Engineer: The target is a ChrR-like cupin domain-containing protein from Piscirickettsiaceae.

Target sequence: MFVIKSEDNEYVESGIDGISQSSLWDNGTNGGTSLVRLKANAYFPSHSHPGWEQAYVLAGTINVGNVTLNKGDYLFAEPGDIHDARALEDTELLVFTEKGIELLENS

Starting minibinder: DEEEIRYMLREAEKAEALAEKYLGKVGEAEEVLKAVRIVRKLVEKIRAVDPSTEAGRHQARRLMSLLRYAFAYLMYLLEKMEAEIRELNQ

Predicted complex (target, then binder):
């Protein structure tokens, strides 16, 4: 068992404008648990998931593909799902991935 | 893992050299350079961790996770830049 206190979270730029991440757990297979902050209008390019992905909206509003998610909403993406994402306001997500993601040039 | 970090730094250096050569000539060159700086910054953070404690080793794994994402994004940008270079030089 390990604990990360919220005051000990450190967000790092992802390289994508307006998107920063804090890693909570590395599962050893390129996946794990992270917190993601997106500024309003930040865009996460189209990407695929070699494993499953789960996301929970802690704050804000985000479009994932053609679906709008609000605070308290939960997303499950199956292995092989492809989607992009755009924050409609400042948004914070809790994200779990089984095997990480793979970025694609075009959506 | 130090071998993985060395590989990522070598690839970042190659991407940097190519981006510098085409800066102002292809659209992604500036973004590649920005992504290279983030990769290097994360490596610096990893190397500053105290590996002798459990807390330090845990922090290194967390930072390593972020580094892998940053490196993946760098490689994505590099592919885009290389495609633009091919179009420019046809």
């Amino acid at each position: 068992m390990f604990v990360i206190k919220s005051e000990d979270n450190e967000y790092v730029e992802s390289g994508i404008d307006g998107i920063s991440q804090s890693s909570l757990w590395d599962n050893g297979t390129n996946g794990g648990t992270s917190l993601v902050r997106l500024k309003a209008n930040a865009y996460f390019p189209s990407h695929s998931h070699p494993g499953w992905e789960q996301a929970y909206v802690l704050a804000g509003t985000i479009n994932v593909g053609n679906v709008t998610l609000n605070k308290g909403d939960y997303l499950f993406a199956e292995p092989g799902d492809i989607h992009d994402a755009r924050a409609l306001e400042d948004t914070e997500l809790l994200v779990f991935t089984e095997k990480g993601i793979e970025l694609l040039e075009n959506s | 893992d130090e071998e993985e970090i060395r590989y990522m730094l070598r690839e970042a250096e190659k991407a940097e050299a190519l981006a510098e050569k085409y800066l102002g000539k292809v659209g992604e060159a500036e973004e590649v350079l920005k992504a290279v700086r983030i990769v290097r910054k994360l490596v610096e953070k990893i190397r500053a961790v105290d590996p002798s404690t459990e807390a330090g080793r845990h922090q290194a794994r967390r930072l390593m996770s972020l580094l892998r994402y940053a490196f993946a994004y760098l490689m994505y940008l590099l592919e885009k830049m290389e495609a633009e270079i091919r179009e420019l030089n046809q």

Analyst: Every structure and effect here comes from computer prediction, with nothing measured in a lab.

Engineer: Up, down or flat: how do the binder mutations R61H and A70R affect binding?

Analyst: Far down, by prediction. Arg61 and Ala70, on the binder's third helix, only graze target Asp26 and Ser14. The candidate has no reliable bound pose, which such light contacts hardly explain.

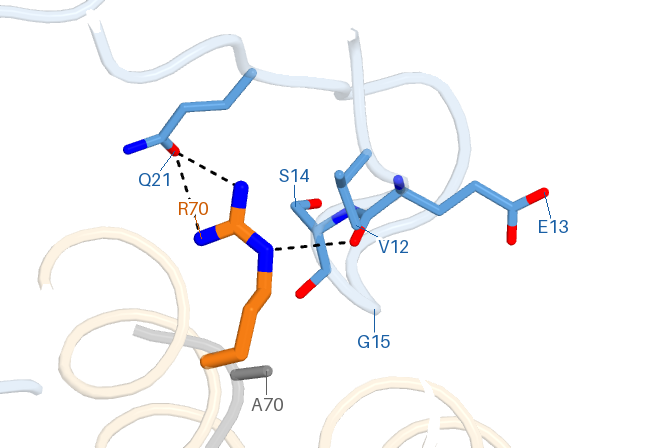
A70R near target Glu13, Ser14 and Gly15, with the old side chain gray, the new one orange and target residues blue. The close-ups each come from a single predicted structure, whose polar contacts are dashed; a bond that most other predictions lack is treated as absent in the text.

Engineer: How would L42K with A70Q change engagement?

Analyst: Predicted engagement weakens greatly, with no dependable pose. Leu42, on the second helix, rests against target Val12, so lysine may spoil a hydrophobic contact. Glutamine may also crowd position 70.

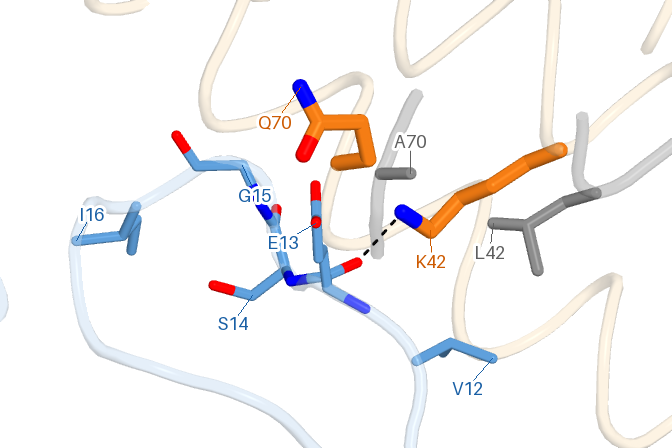
A70Q and L42K near target Val12, Glu13 and Ser14.

Engineer: Would R68E with Y73K strengthen the grip?

Analyst: No, the modelled grip is far weaker and the placement uncertain. Arg68 forms a salt bridge with target Asp26, which glutamate would repel. Tyr73 covers target Gly15, Ile16 and Leu103, a nonpolar patch ill suited to lysine.

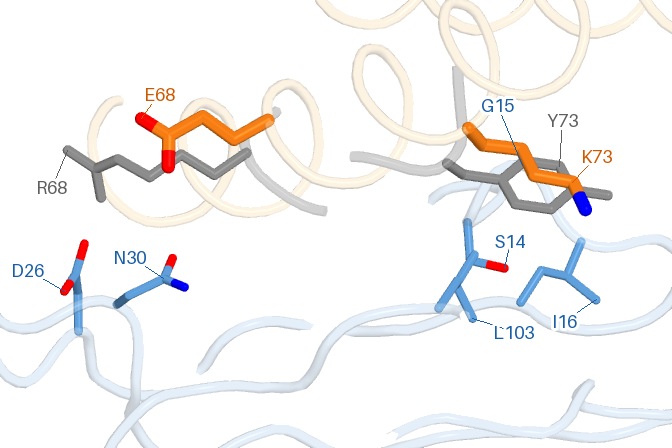
Y73K and R68E with target Ile16, Asp26 and Leu103.

Engineer: Does R62A with Y73K enhance affinity?

Analyst: No, predicted affinity drops sharply, and no convincing pose emerges. Arg62 lies against target Ile4 and Ser23 and hydrogen-bonds to the latter's backbone. Alanine cannot make that bond, and the Tyr73 ring goes too.

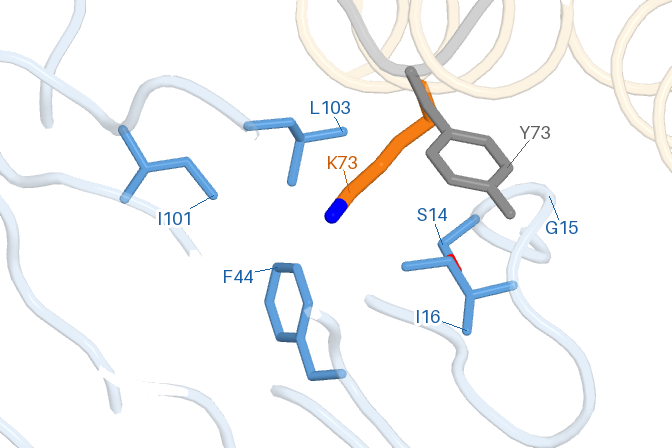
Y73K near target Gly15, Ile16 and Leu103.

Engineer: Is S65G with Y76R up, down or flat?

Analyst: Far down in the prediction, without a settled pose. Ser65 just brushes target Ser23 and Asp26, but glycine can destabilize a helix. Tyr76 spreads over target Pro45, Leu103, Leu104 and Glu105, where arginine may replace a ring poorly.

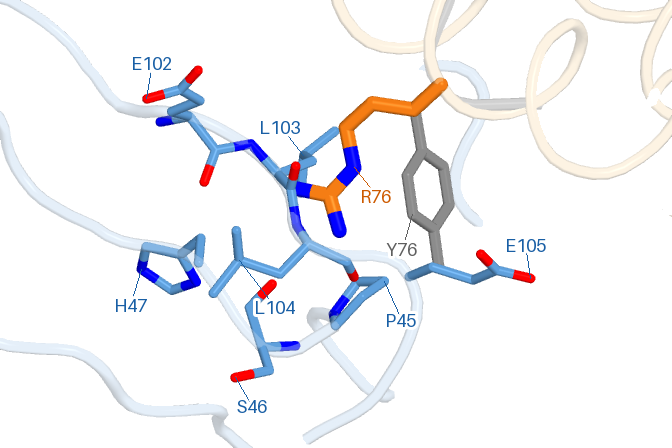
Y76R, overlaid on the earlier pose, near target Pro45, Leu103, Leu104 and Glu105.

Engineer: What do K34M and Y73K do to engagement?

Analyst: They are predicted to weaken it greatly, again leaving the pose unresolved. Lys34 has no stable target contact here, so suspicion falls on losing Tyr73, though that mutation is not isolated.

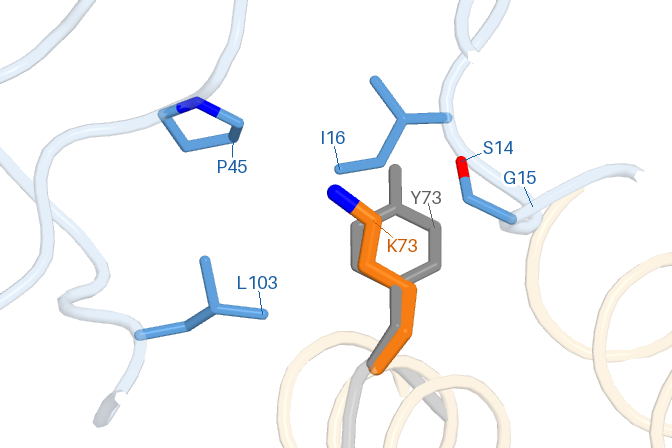
Y73K, overlaid on the earlier pose, near target Gly15, Ile16 and Leu103.

Engineer: Would R61Y with R68F tighten the grip?

Analyst: No, the computed grip is much weaker, with no trustworthy pose. Both arginines sit near target Asp26, and neither aromatic replacement can supply the salt bridge that Arg68 makes.

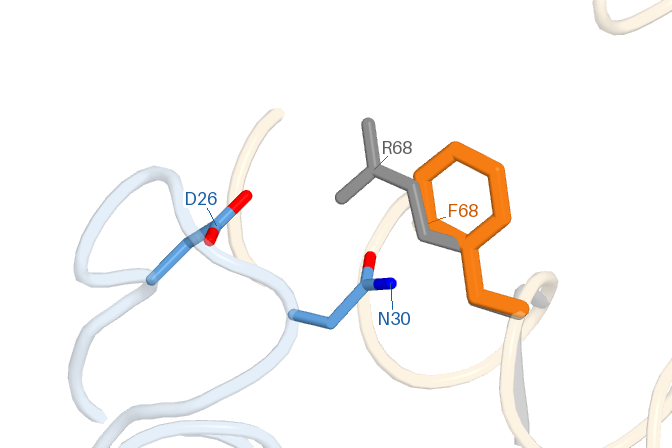
R68F, overlaid on the earlier pose, near target Asp26 and Asn30.

Engineer: Does Y73S with K80T show higher affinity than the current lead?

Analyst: No, expected affinity is diminished and the pose is doubtful. Lys80 only skims target Glu105. Serine, like lysine, lacks the broad ring that Tyr73 lays over target Ile16 and Leu103, which may explain the loss.

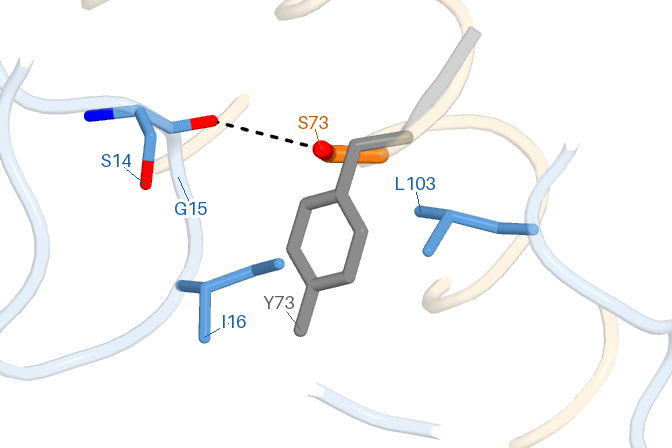
Y73S near target Gly15, Ile16 and Leu103.

Engineer: Which way does binding go with L42F and A70N?

Analyst: Steeply down, as modelled, with no clear placement. Phenylalanine keeps position 42 hydrophobic but may fit target Val12 badly. Alternatively, position 70 may need to stay small beside target Ser14, since all three larger replacements accompany losses.

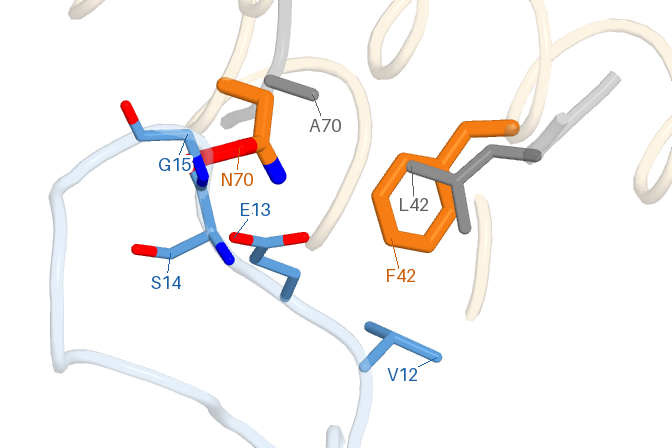
A70N and L42F near target Val12, Glu13 and Ser14.

Engineer: How would H58Y with Y76R alter engagement?

Analyst: Predicted engagement is far weaker, and the pose unreliable. His58 has no consistent contact here, which points toward the lost Tyr76 packing without proving it. The starting design remains the current lead.

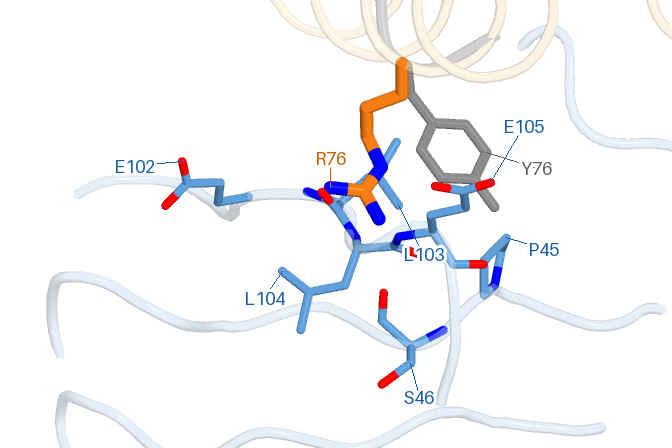
Y76R, overlaid on the earlier pose, beside target Pro45, Leu103 and Leu104.

Engineer: Would Q59R with A72K strengthen the hold?

Analyst: Yes, predicted binding is far stronger. Gln59 scarcely reaches target Glu10, whereas Arg59 forms a salt bridge with it. Ala72 grazes target Leu103, whereas Lys72 hydrogen-bonds to the target's Ile101 backbone and pairs with its Glu102. Binder Arg62 also gains contact with target Leu24. Long, positive side chains seem to suit these acidic spots, and both carry forward in the current lead.

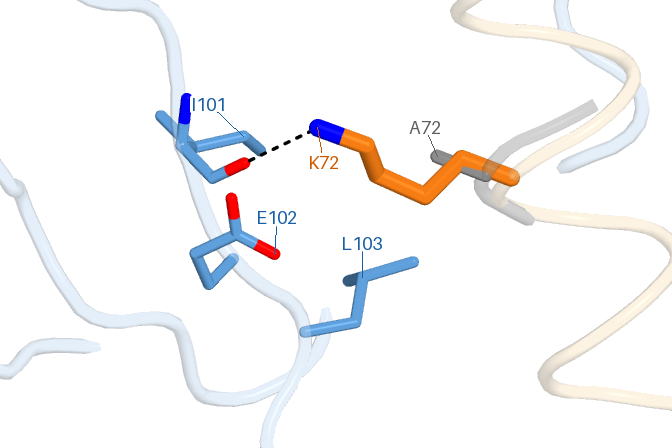
A72K with target Ile101, Glu102 and Leu103.

Engineer: Do E79S and A83E improve affinity over the current lead?

Analyst: No, computed affinity is comparable. Ser79 gains a hydrogen bond to target Glu105 where Glu79 has no lasting contact, and position 83 stays unengaged. The added bond brings no evident benefit, and neither mutation is kept.

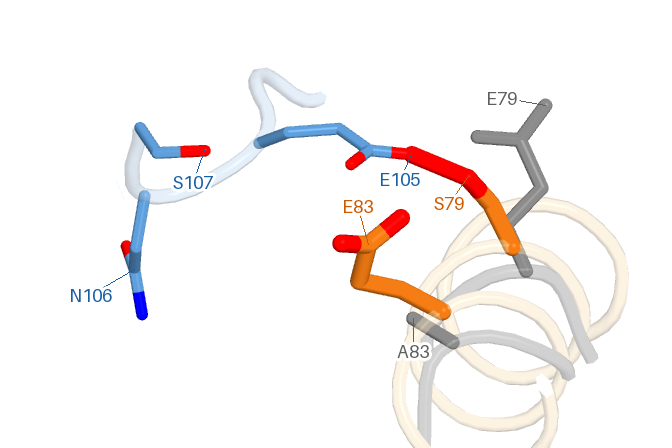
E79S and A83E near target Glu105, Asn106 and Ser107.

Engineer: Up, down or flat for A55R with Y69F?

Analyst: Up, by prediction. Tyr69 nestles against target Gln21, Phe44 and Ile101, and Phe69 keeps those while adding Ser14 and Ile16. Dropping the hydroxyl may let the ring settle into this partly hydrophobic site. Position 55 makes no steady contact either way, though it could contribute. Both mutations join the current lead.

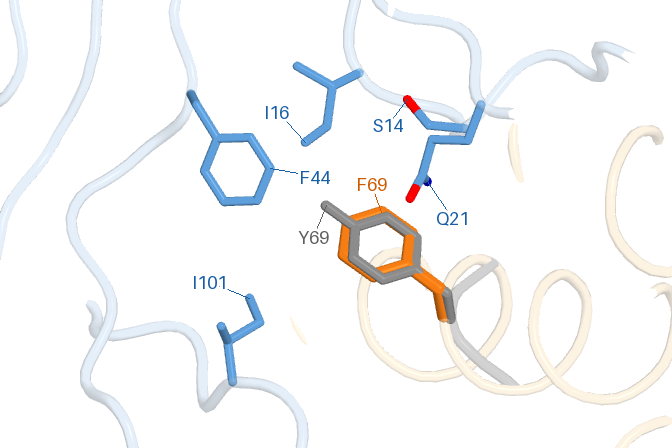
Y69F among target Ser14, Ile16, Gln21, Phe44 and Ile101.

Engineer: How would K34T with F69V affect engagement?

Analyst: Modelled engagement weakens greatly. In the current lead, Lys34 forms a salt bridge with target Asp17, which threonine loses. Valine seems too short for the space Phe69 fills, keeping only a faint touch on target Gln21.

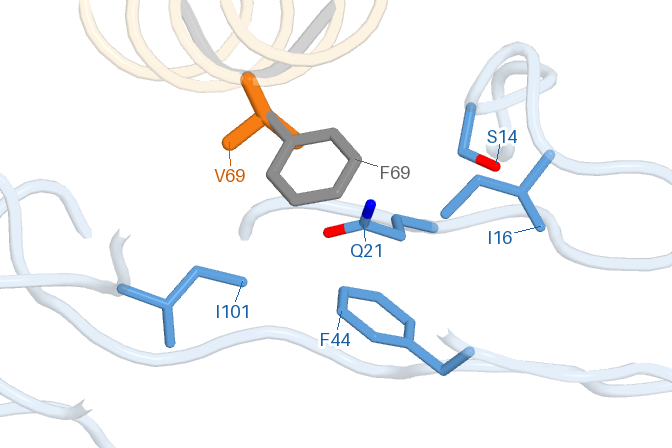
F69V near target Ile16, Gln21, Phe44 and Ile101.

Engineer: Would I38N with F69Y firm up the grip?

Analyst: No, the expected grip is far weaker. Asn38 keeps Ile38's contact with target Glu13 and adds a hydrogen bond to its backbone, while Tyr69 loses target Ile16. The returning hydroxyl or a polar residue at 38 may be costly, but these modest contact changes don't fully explain the drop.

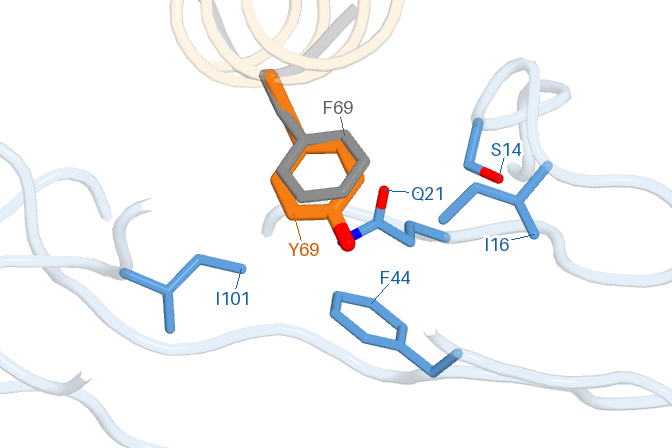
F69Y near target Ile16, Gln21, Phe44 and Ile101.

Engineer: Does I38V with L66S enhance affinity?

Analyst: Yes, predicted affinity is enhanced. Val38 keeps target Glu13 and adds Gly15, and binder Lys41 gains a salt bridge with that glutamate. Leu66 presses on target Val12, Gln21 and Ser23, which Ser66 only brushes. Smaller side chains may let the helices seat better, though neither mutation can be credited alone. Both are kept.

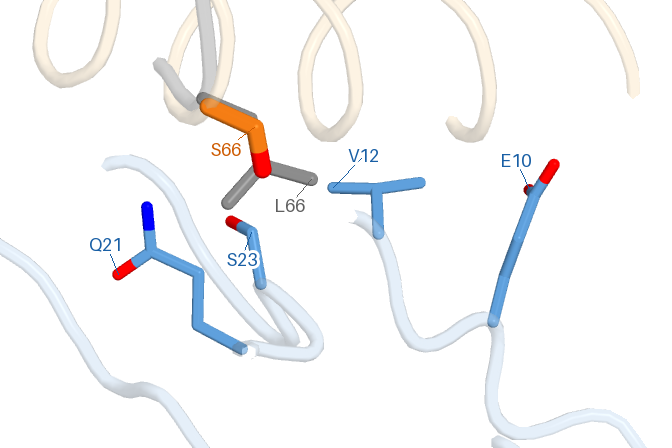
L66S near target Val12, Gln21 and Ser23.

Engineer: Which design comes out best?

Analyst: That one, predicted to bind far better than the start, with a confidently modelled interface. It carries I38V, A55R, Q59R, L66S, Y69F and A72K.

Final sequence: DEEEIRYMLREAEKAEALAEKYLGKVGEAEEVLKAVRVVRKLVEKIRAVDPSTERGRHRARRLMSSLRFAFKYLMYLLEKMEAEIRELNQ

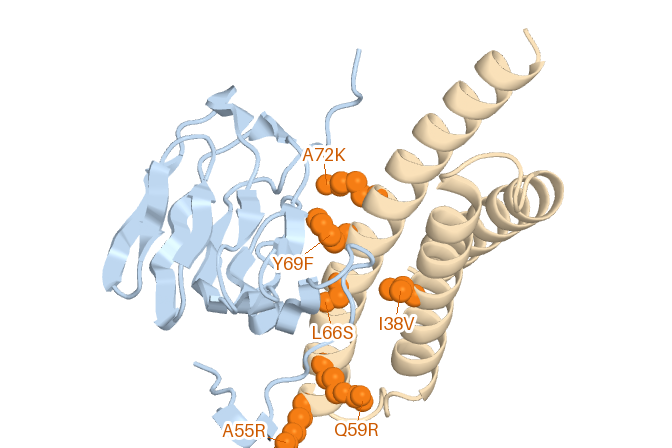
The final complex, with the target pale blue, the binder pale orange and side chains that differ from the start as orange spheres.

Engineer: What does this target want from a binder?

Analyst: The predictions favor an aromatic row along the third helix: Phe69 against target Ile16, Phe44 and Ile101, Tyr73 over target Gly15, Ile16 and Leu103, and Tyr76 on target Pro45, Leu103 and Leu104.

Around it, they favor positive side chains. In the final model, Lys41 pairs with target Glu13, Lys45 and Arg59 with target Glu10, Arg55 with target Asp8, and Arg68 with target Asp26. Arg62 and Lys72 hydrogen-bond to the target backbone at Ser23 and Ile101.

Along the target's Val12 to Gly15 loop, they favor Val38, Leu42 and a small Ala70, with Ser66 nearby. They argue against shrinking or charging the aromatic row, removing Arg62 or Arg68, and enlarging position 70, although every candidate pairs two mutations, so each preference is an inference.